# Mutations in a minibinder against a NIPSNAP domain-containing protein

The target was a NIPSNAP domain-containing protein from a Chloroflexota bacterium.

Target sequence: MIAQLRVYTINLGQMDAWLKIFHAEAMPLIRKHGMDVDGMWTDLPRERFIWFRTYQDEADMERRDAAFYGDPEWLELMDRIRAHEAHREITIVRQVSILS

Starting binder sequence: MRELRPIVRLPRRFELLSVEARESPNGKVAVVKLTVRDKRTGRVRRVTVYVRLDGDGKPPPEFTSSDGSIDELDVEVEVR

Nothing was measured in the laboratory; every structure and every change in binding was a model's prediction.

Variant 1. Binder valine 29 was changed to leucine and serine 66 to arginine. Val29 had grazed target Ala66, Tyr69 and Gly70, and Ser66 had grazed target Thr91 and Ile92. The variant was predicted to bind worse than the starting design and was dropped. It could not be placed reliably on the target, so crowding by the larger side chains remained only a possibility.

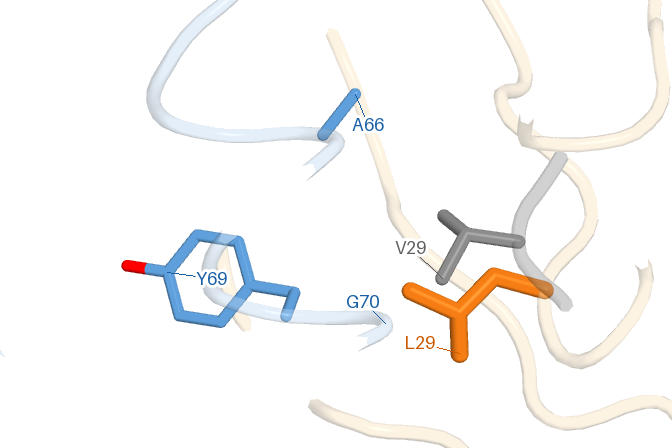
Binder valine 29 to leucine beside target Ala66, Tyr69 and Gly70, with the old side chain gray, the new one orange and target residues blue. In every panel, a dashed line is a polar contact in that particular model; the discussion ignores those that don't recur across predictions.

Variant 2. Binder proline 61, in strand 5, was changed to leucine, and loop serine 69 to asparagine. Pro61 had skimmed target Arg82 and Arg88, while Ser69 had rested against target Glu89. Predicted affinity exceeded that of the starting design, and both mutations were kept. Leu61 lay against target Tyr69, Leu75 and Met78 and made a backbone hydrogen bond to Arg82. Asn69 retained the Glu89 contact and hydrogen-bonded to the target backbone at Arg88 and Ile90, while binder Glu62 gained contact with Ile90. Hydrophobic burial, the amide's longer reach or both may have helped.

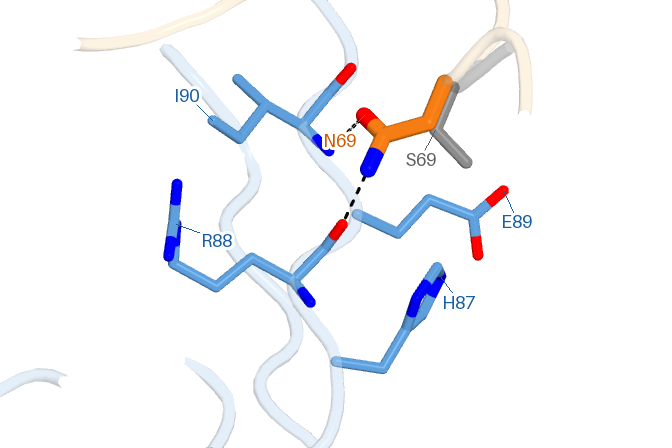
Binder serine 69 to asparagine, with target His87, Arg88, Glu89 and Ile90.

Variant 3. Binder lysine 33 was changed to glutamine, leucine 61 to aspartate and glutamate 62 to leucine. Lys33 had paired with target Glu62, and Leu61 had covered the hydrophobic patch around target Met78. Binder Glu62 had formed salt bridges with target Arg6, Arg82 and Arg88 and a hydrogen bond to Tyr69. The variant was expected to fall short of the best design so far. Those interactions disappeared, as did the backbone bond between binder Ser65 and target Ile92. Removing complementary charges and putting a carboxylate beside a nonpolar patch were both plausible costs.

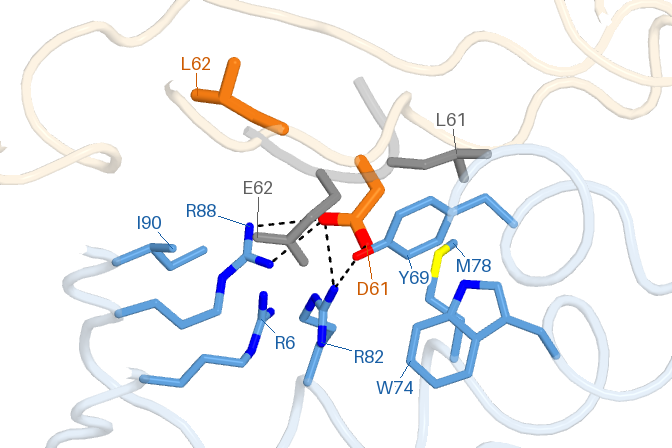
Binder glutamate 62 to leucine and leucine 61 to aspartate, near target Arg6, Tyr69, Met78, Arg82 and Arg88.

Variant 4. Binder tyrosine 50, in strand 4, was changed to histidine, and serine 66 to alanine. Tyr50 had covered Asp65, Ala66 and Tyr69 on a target helix; Ser66 had made only glancing contact. The mutations lowered predicted affinity. His50 no longer covered Ala66, Ala66 of the binder stayed peripheral, and binder Ser65 lost its backbone bond. The smaller ring may have fitted the helix less fully.

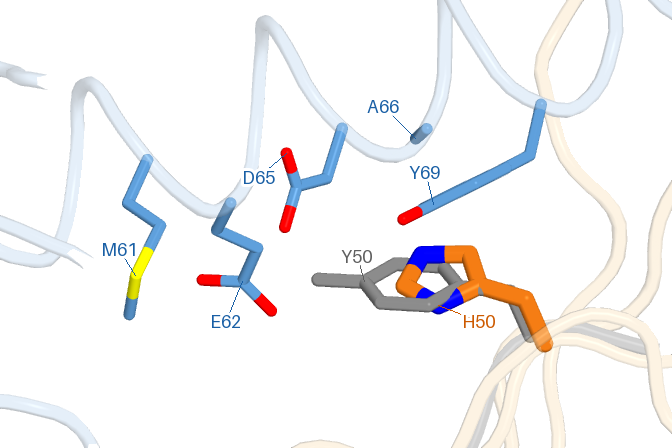
Binder tyrosine 50 to histidine, near target Asp65, Ala66 and Tyr69.

Variant 5. Binder leucine 61, on the hydrophobic patch, was changed to tyrosine, and glycine 68, lightly touching target Glu89, Ile90 and Thr91, to proline. The variant was predicted to bind worse than the best design so far. Tyr61 made backbone hydrogen bonds to target Arg82 and Arg88 but left the patch, and binder Thr64 and Asn69 lost contacts along the target strand. The ring may have been too bulky, or proline may have distorted the loop.

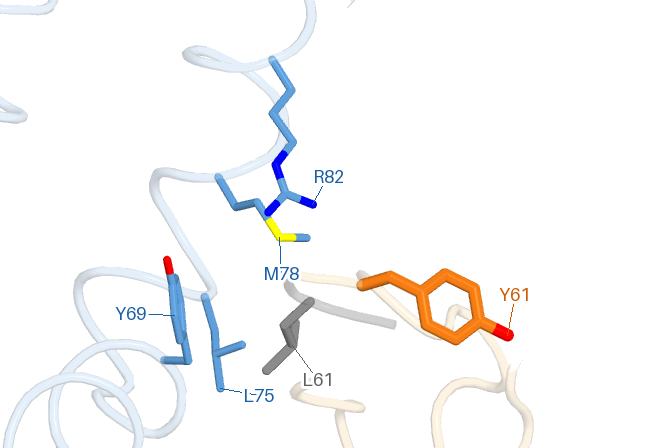
Binder leucine 61 to tyrosine, with target Tyr69, Leu75, Met78 and Arg82.

Variant 6. Binder arginine 52 was changed to lysine and phenylalanine 63 to histidine. These strand residues had brushed target Leu75 and Ile90, respectively. Computed affinity trailed that of the best design so far. Lys52 settled against Leu75 and His63 still only brushed Ile90, so the contacts did not explain the loss.

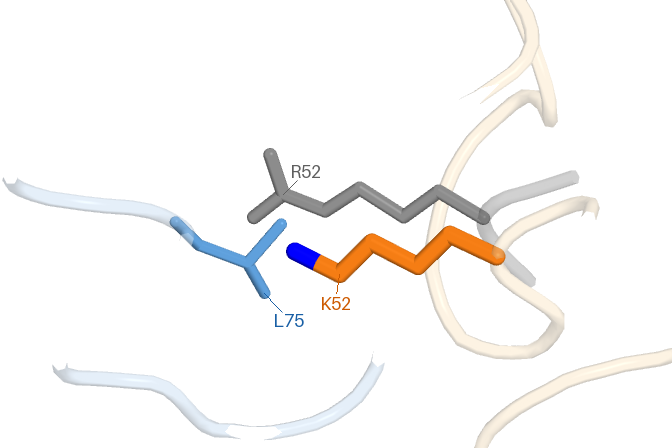
Binder arginine 52 to lysine, beside target Leu75.

Variant 7. Binder serine 66, in a loop at the edge of target Thr91 and Ile92, was changed to aspartate. The variant was expected to surpass the best design so far and was carried forward. Asp66 remained just as peripheral, and binder Leu61 lost its packing against target Leu75. The contacts offered no reason for the gain.

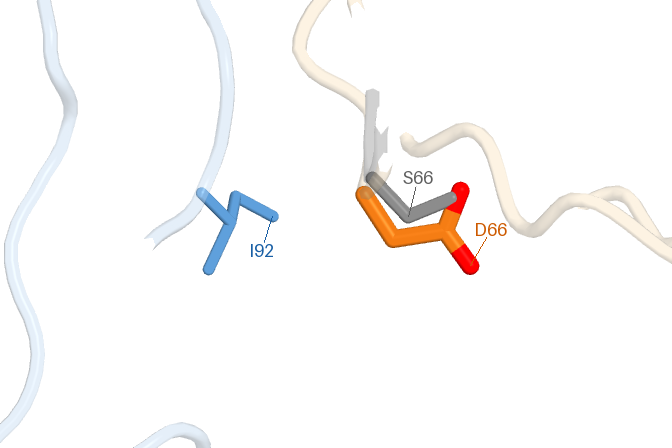
Binder serine 66 to aspartate, beside target Ile92.

Variant 8. Binder asparagine 26 was changed to isoleucine and valine 29 to threonine. Asn26, in a loop, had grazed target Gly70, and Val29, in strand 3, had grazed target Ala66, Tyr69 and Gly70. The mutations sharply lowered predicted affinity. Ile26 pressed against target Ala67 and Gly70, binder Lys28 lost its hold on Gly70, and Thr29 made only faint contacts. Added loop bulk or added strand polarity may have disturbed the fit against the helix.

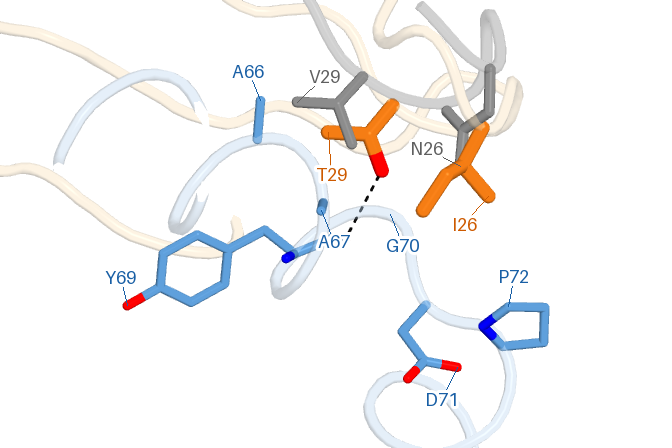
Binder valine 29 to threonine and asparagine 26 to isoleucine, near target Ala66, Ala67, Tyr69 and Gly70.

Variant 9. Binder serine 65, in strand 5, was changed to tyrosine. Its backbone had hydrogen-bonded to that of target Ile92. The variant was predicted to bind worse than the best design so far. The binder shifted, and Tyr65 merely brushed target Ile90, without the backbone bond. In this sequence, the ring apparently interfered with strand pairing.

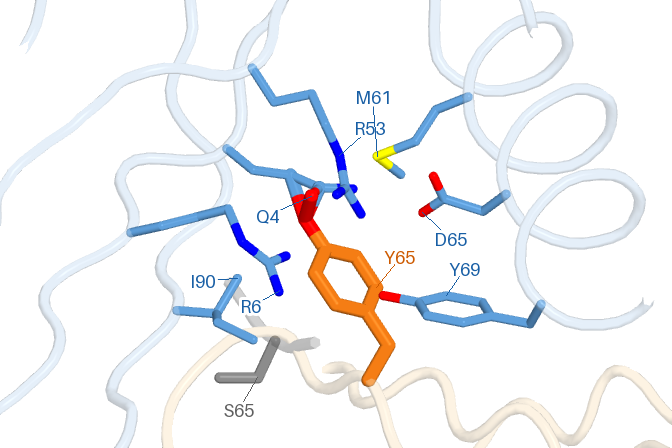
Binder serine 65 to tyrosine, with the old binder laid onto the new pose, near target Gln4, Arg6, Tyr69 and Ile90.

Variant 10. Binder arginine 22 was changed to tryptophan and arginine 52 to phenylalanine. Arg22, in strand 2, had formed a salt bridge with target Glu62, and Arg52 had leaned on target Leu75. Predicted affinity fell far below that of the best design so far. No dependable binding geometry emerged. Tryptophan could not supply the salt bridge, and either rigid ring may have fitted poorly where a flexible chain had been.

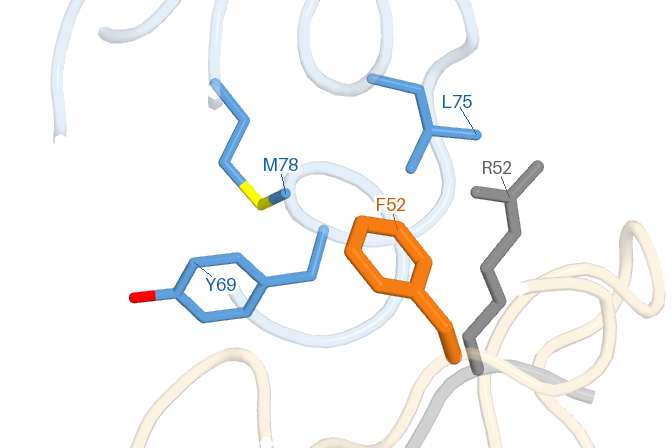
Binder arginine 52 to phenylalanine, with target Tyr69, Leu75 and Met78.

Variant 11. Binder serine 65 was changed to tyrosine and leucine 73 to isoleucine. Ser65 had paired with the backbone of target Ile92, whereas Leu73, in a loop, had no lasting target contact. The variant was expected to surpass the best design so far, and both mutations were kept. The Tyr65 backbone now paired with both target Ile90 and Ile92, while Ile73 stayed off the interface. Since Tyr65 alone had fared worse, Ile73 presumably acted indirectly, perhaps by adjusting the binder's own packing.

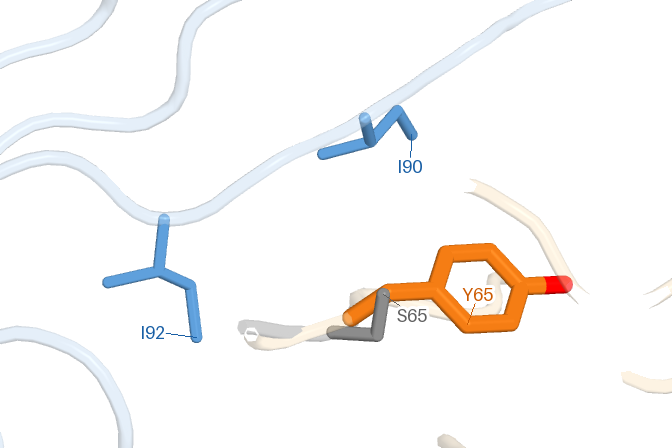
Binder serine 65 to tyrosine, with target Ile90 and Ile92.

Variant 12. Binder valine 29 was changed to alanine, lysine 33 to methionine and tyrosine 50 to tryptophan. Val29 had skimmed the target helix, Lys33 had paired with its Glu62, and Tyr50 had covered its Asp65, Ala66 and Tyr69. The mutations lowered modelled affinity. Trp50 covered the same residues and Ala29 met target Tyr69, but the salt bridge vanished, along with hydrogen bonds from binder Gly68 and Asn69 to target Thr91 and Ile90. These polar losses seemingly outweighed the added packing, which also involved target Leu75 and Gln4.

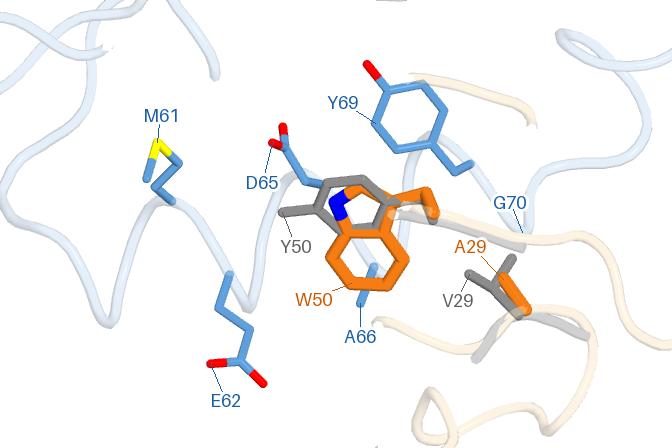
Binder tyrosine 50 to tryptophan and valine 29 to alanine, near target Asp65, Ala66, Tyr69 and Gly70.

Variant 13. Binder asparagine 26 was changed to serine, valine 31 to isoleucine and aspartate 66 back to serine. All had touched the target lightly: Asn26 at Gly70, Val31 at Ala66, and Asp66 at Thr91 and Ile92. Predicted affinity exceeded that of the best design so far, and all three mutations were kept. Ile31 and binder Val29 now rested against target Ala66. Ser26 made no lasting contact, Ser66 stayed peripheral, and binder Gly68 lost its bond to target Thr91. Isoleucine's extra carbon plausibly filled space over the small alanine, although its contribution was not isolated.

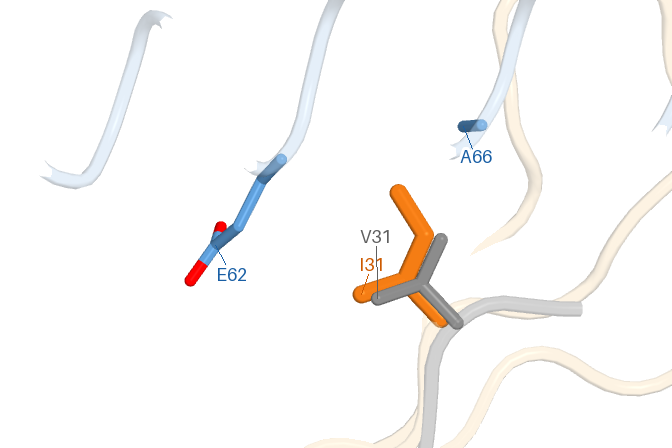
Binder valine 31 to isoleucine, with target Glu62 and Ala66.

Variant 14. Binder leucine 61 was changed to valine. Leu61 had lain against target Tyr69 and Met78, with a backbone hydrogen bond to Arg82. The variant was expected to fall far short of the best design so far. Val61 kept these contacts and added target Leu75, and binder Pro25, Ser26 and Val29 found new partners. However, binder Arg22 lost its salt bridge to target Glu62, Lys33 its packing there, and Val29 its packing against target Ala66. The shorter, beta-branched side chain may have reached the patch only by tilting the binder.

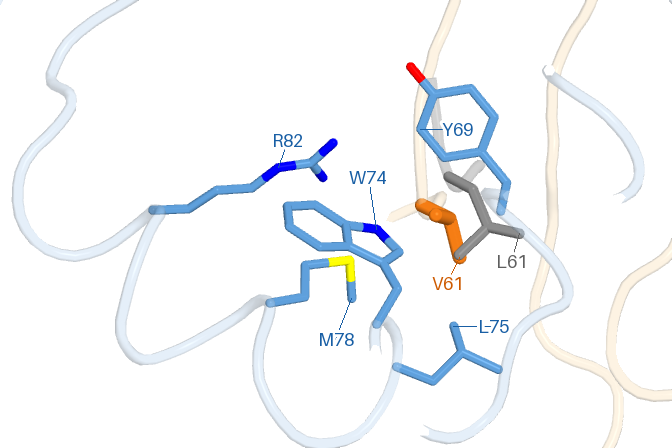
Binder leucine 61 to valine, near target Tyr69, Leu75, Met78 and Arg82.

Variant 15. Binder arginine 52 and phenylalanine 63 were each changed to tryptophan, and aspartate 67 to lysine. They had grazed target Leu75, Ile90 and Thr91, respectively. The mutations greatly lowered predicted affinity. The modelled complex was too uncertain to interpret, leaving the bulky indoles and the reversed charge as possible causes.

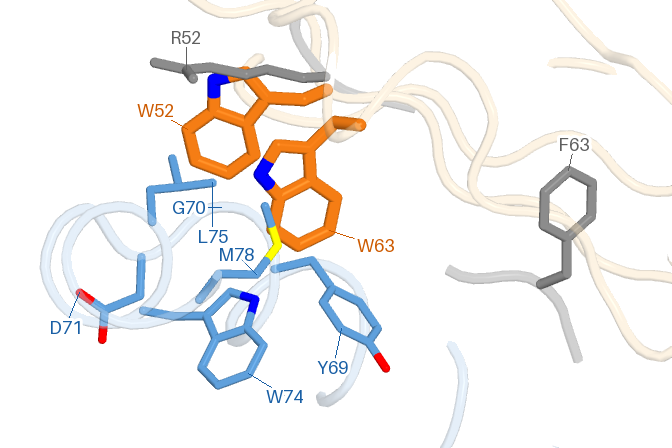
Binder phenylalanine 63 and arginine 52 to tryptophan, laid onto the earlier design's pose, near target Tyr69, Trp74, Leu75 and Met78.

Variant 16. Binder arginine 46 was changed to histidine, leucine 61 to tyrosine and asparagine 69 to glycine. Arg46 had no lasting target contact, Leu61 had occupied the hydrophobic patch, and Asn69 had bonded to the backbone of target Arg88 and Ile90. The variant was predicted to bind much worse than the best design so far. His46 stayed off the interface, Tyr61 packed only against target Leu75, and Gly69 lost the hydrogen bonds. Binder Tyr65 gained packing against target Ile90, but binder Val29, Lys33 and Tyr50 lost helix contacts. Disturbing the patch and the loop together probably loosened the wider fit.

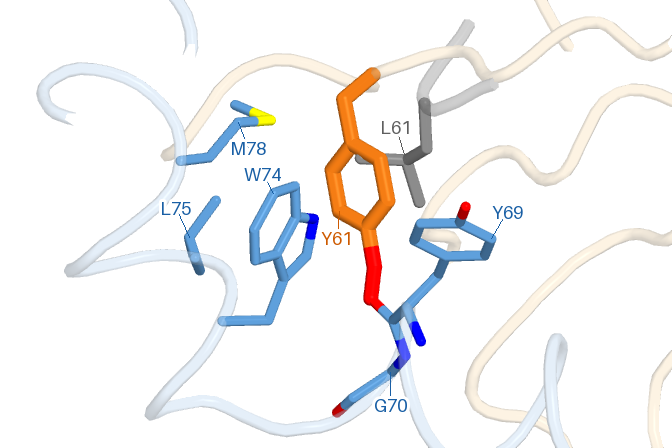
Binder leucine 61 to tyrosine, near target Tyr69, Trp74, Leu75 and Met78.

Variant 17. Binder tyrosine 50 was changed to lysine and threonine 64 to phenylalanine. Tyr50 had covered the target helix and hydrogen-bonded to its Asp65; Thr64 had rested against target Ile90 and Ile92. Computed affinity trailed that of the best design so far by a wide margin. The binder could not be positioned with confidence. Losing a flat ring over the helix, or forcing one against the strand, may have been responsible.

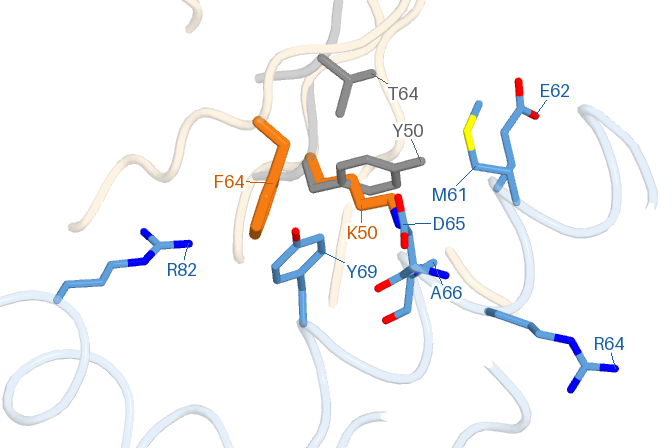
Binder tyrosine 50 to lysine and threonine 64 to phenylalanine, laid onto the earlier design's pose, near target Asp65, Ala66, Tyr69 and Arg82.

The best design overall was variant 13, which had a confidently modelled interface and was predicted to bind far better than the starting design. It carried asparagine 26 to serine, valine 31 to isoleucine, proline 61 to leucine, serine 65 to tyrosine, serine 69 to asparagine and leucine 73 to isoleucine.

Final binder sequence: MRELRPIVRLPRRFELLSVEARESPSGKVAIVKLTVRDKRTGRVRRVTVYVRLDGDGKPPLEFTYSDGNIDEIDVEVEVR

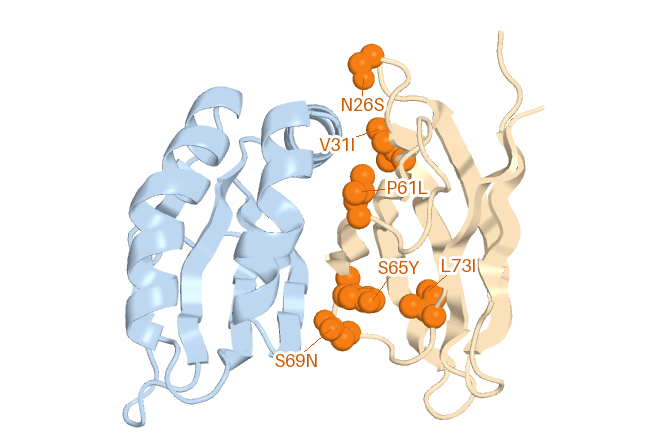
The final complex, with the target pale blue, the binder pale orange and side chains that differ from the start as orange spheres.

Against the target's helices, the predictions favored closely sized packing groups: binder Leu61 on target Tyr69 and Met78, binder Val29 and Ile31 over target Ala66, and binder Tyr50 across target Asp65, Ala66 and Tyr69. They also favored complementary charges, with binder Arg22 and Lys33 facing target Glu62, and binder Glu62 facing target Arg6, Arg82 and Arg88. Along the target strand from Arg88 to Ile92, the preferred binder offered a compact Thr64, a hydrogen-bonding amide at 69 and backbone pairing at 65, where tyrosine was favored only alongside binder Ile73.

The predictions argued most directly against shortening binder Leu61 to valine. Other warnings came from combined mutations and were less certain: aspartate or tyrosine at binder position 61, aromatic rings at 52 or 64, replacement of Tyr50, and removal of the salt-bridging residues. Extra local packing was generally disfavored when it came at the expense of a salt bridge.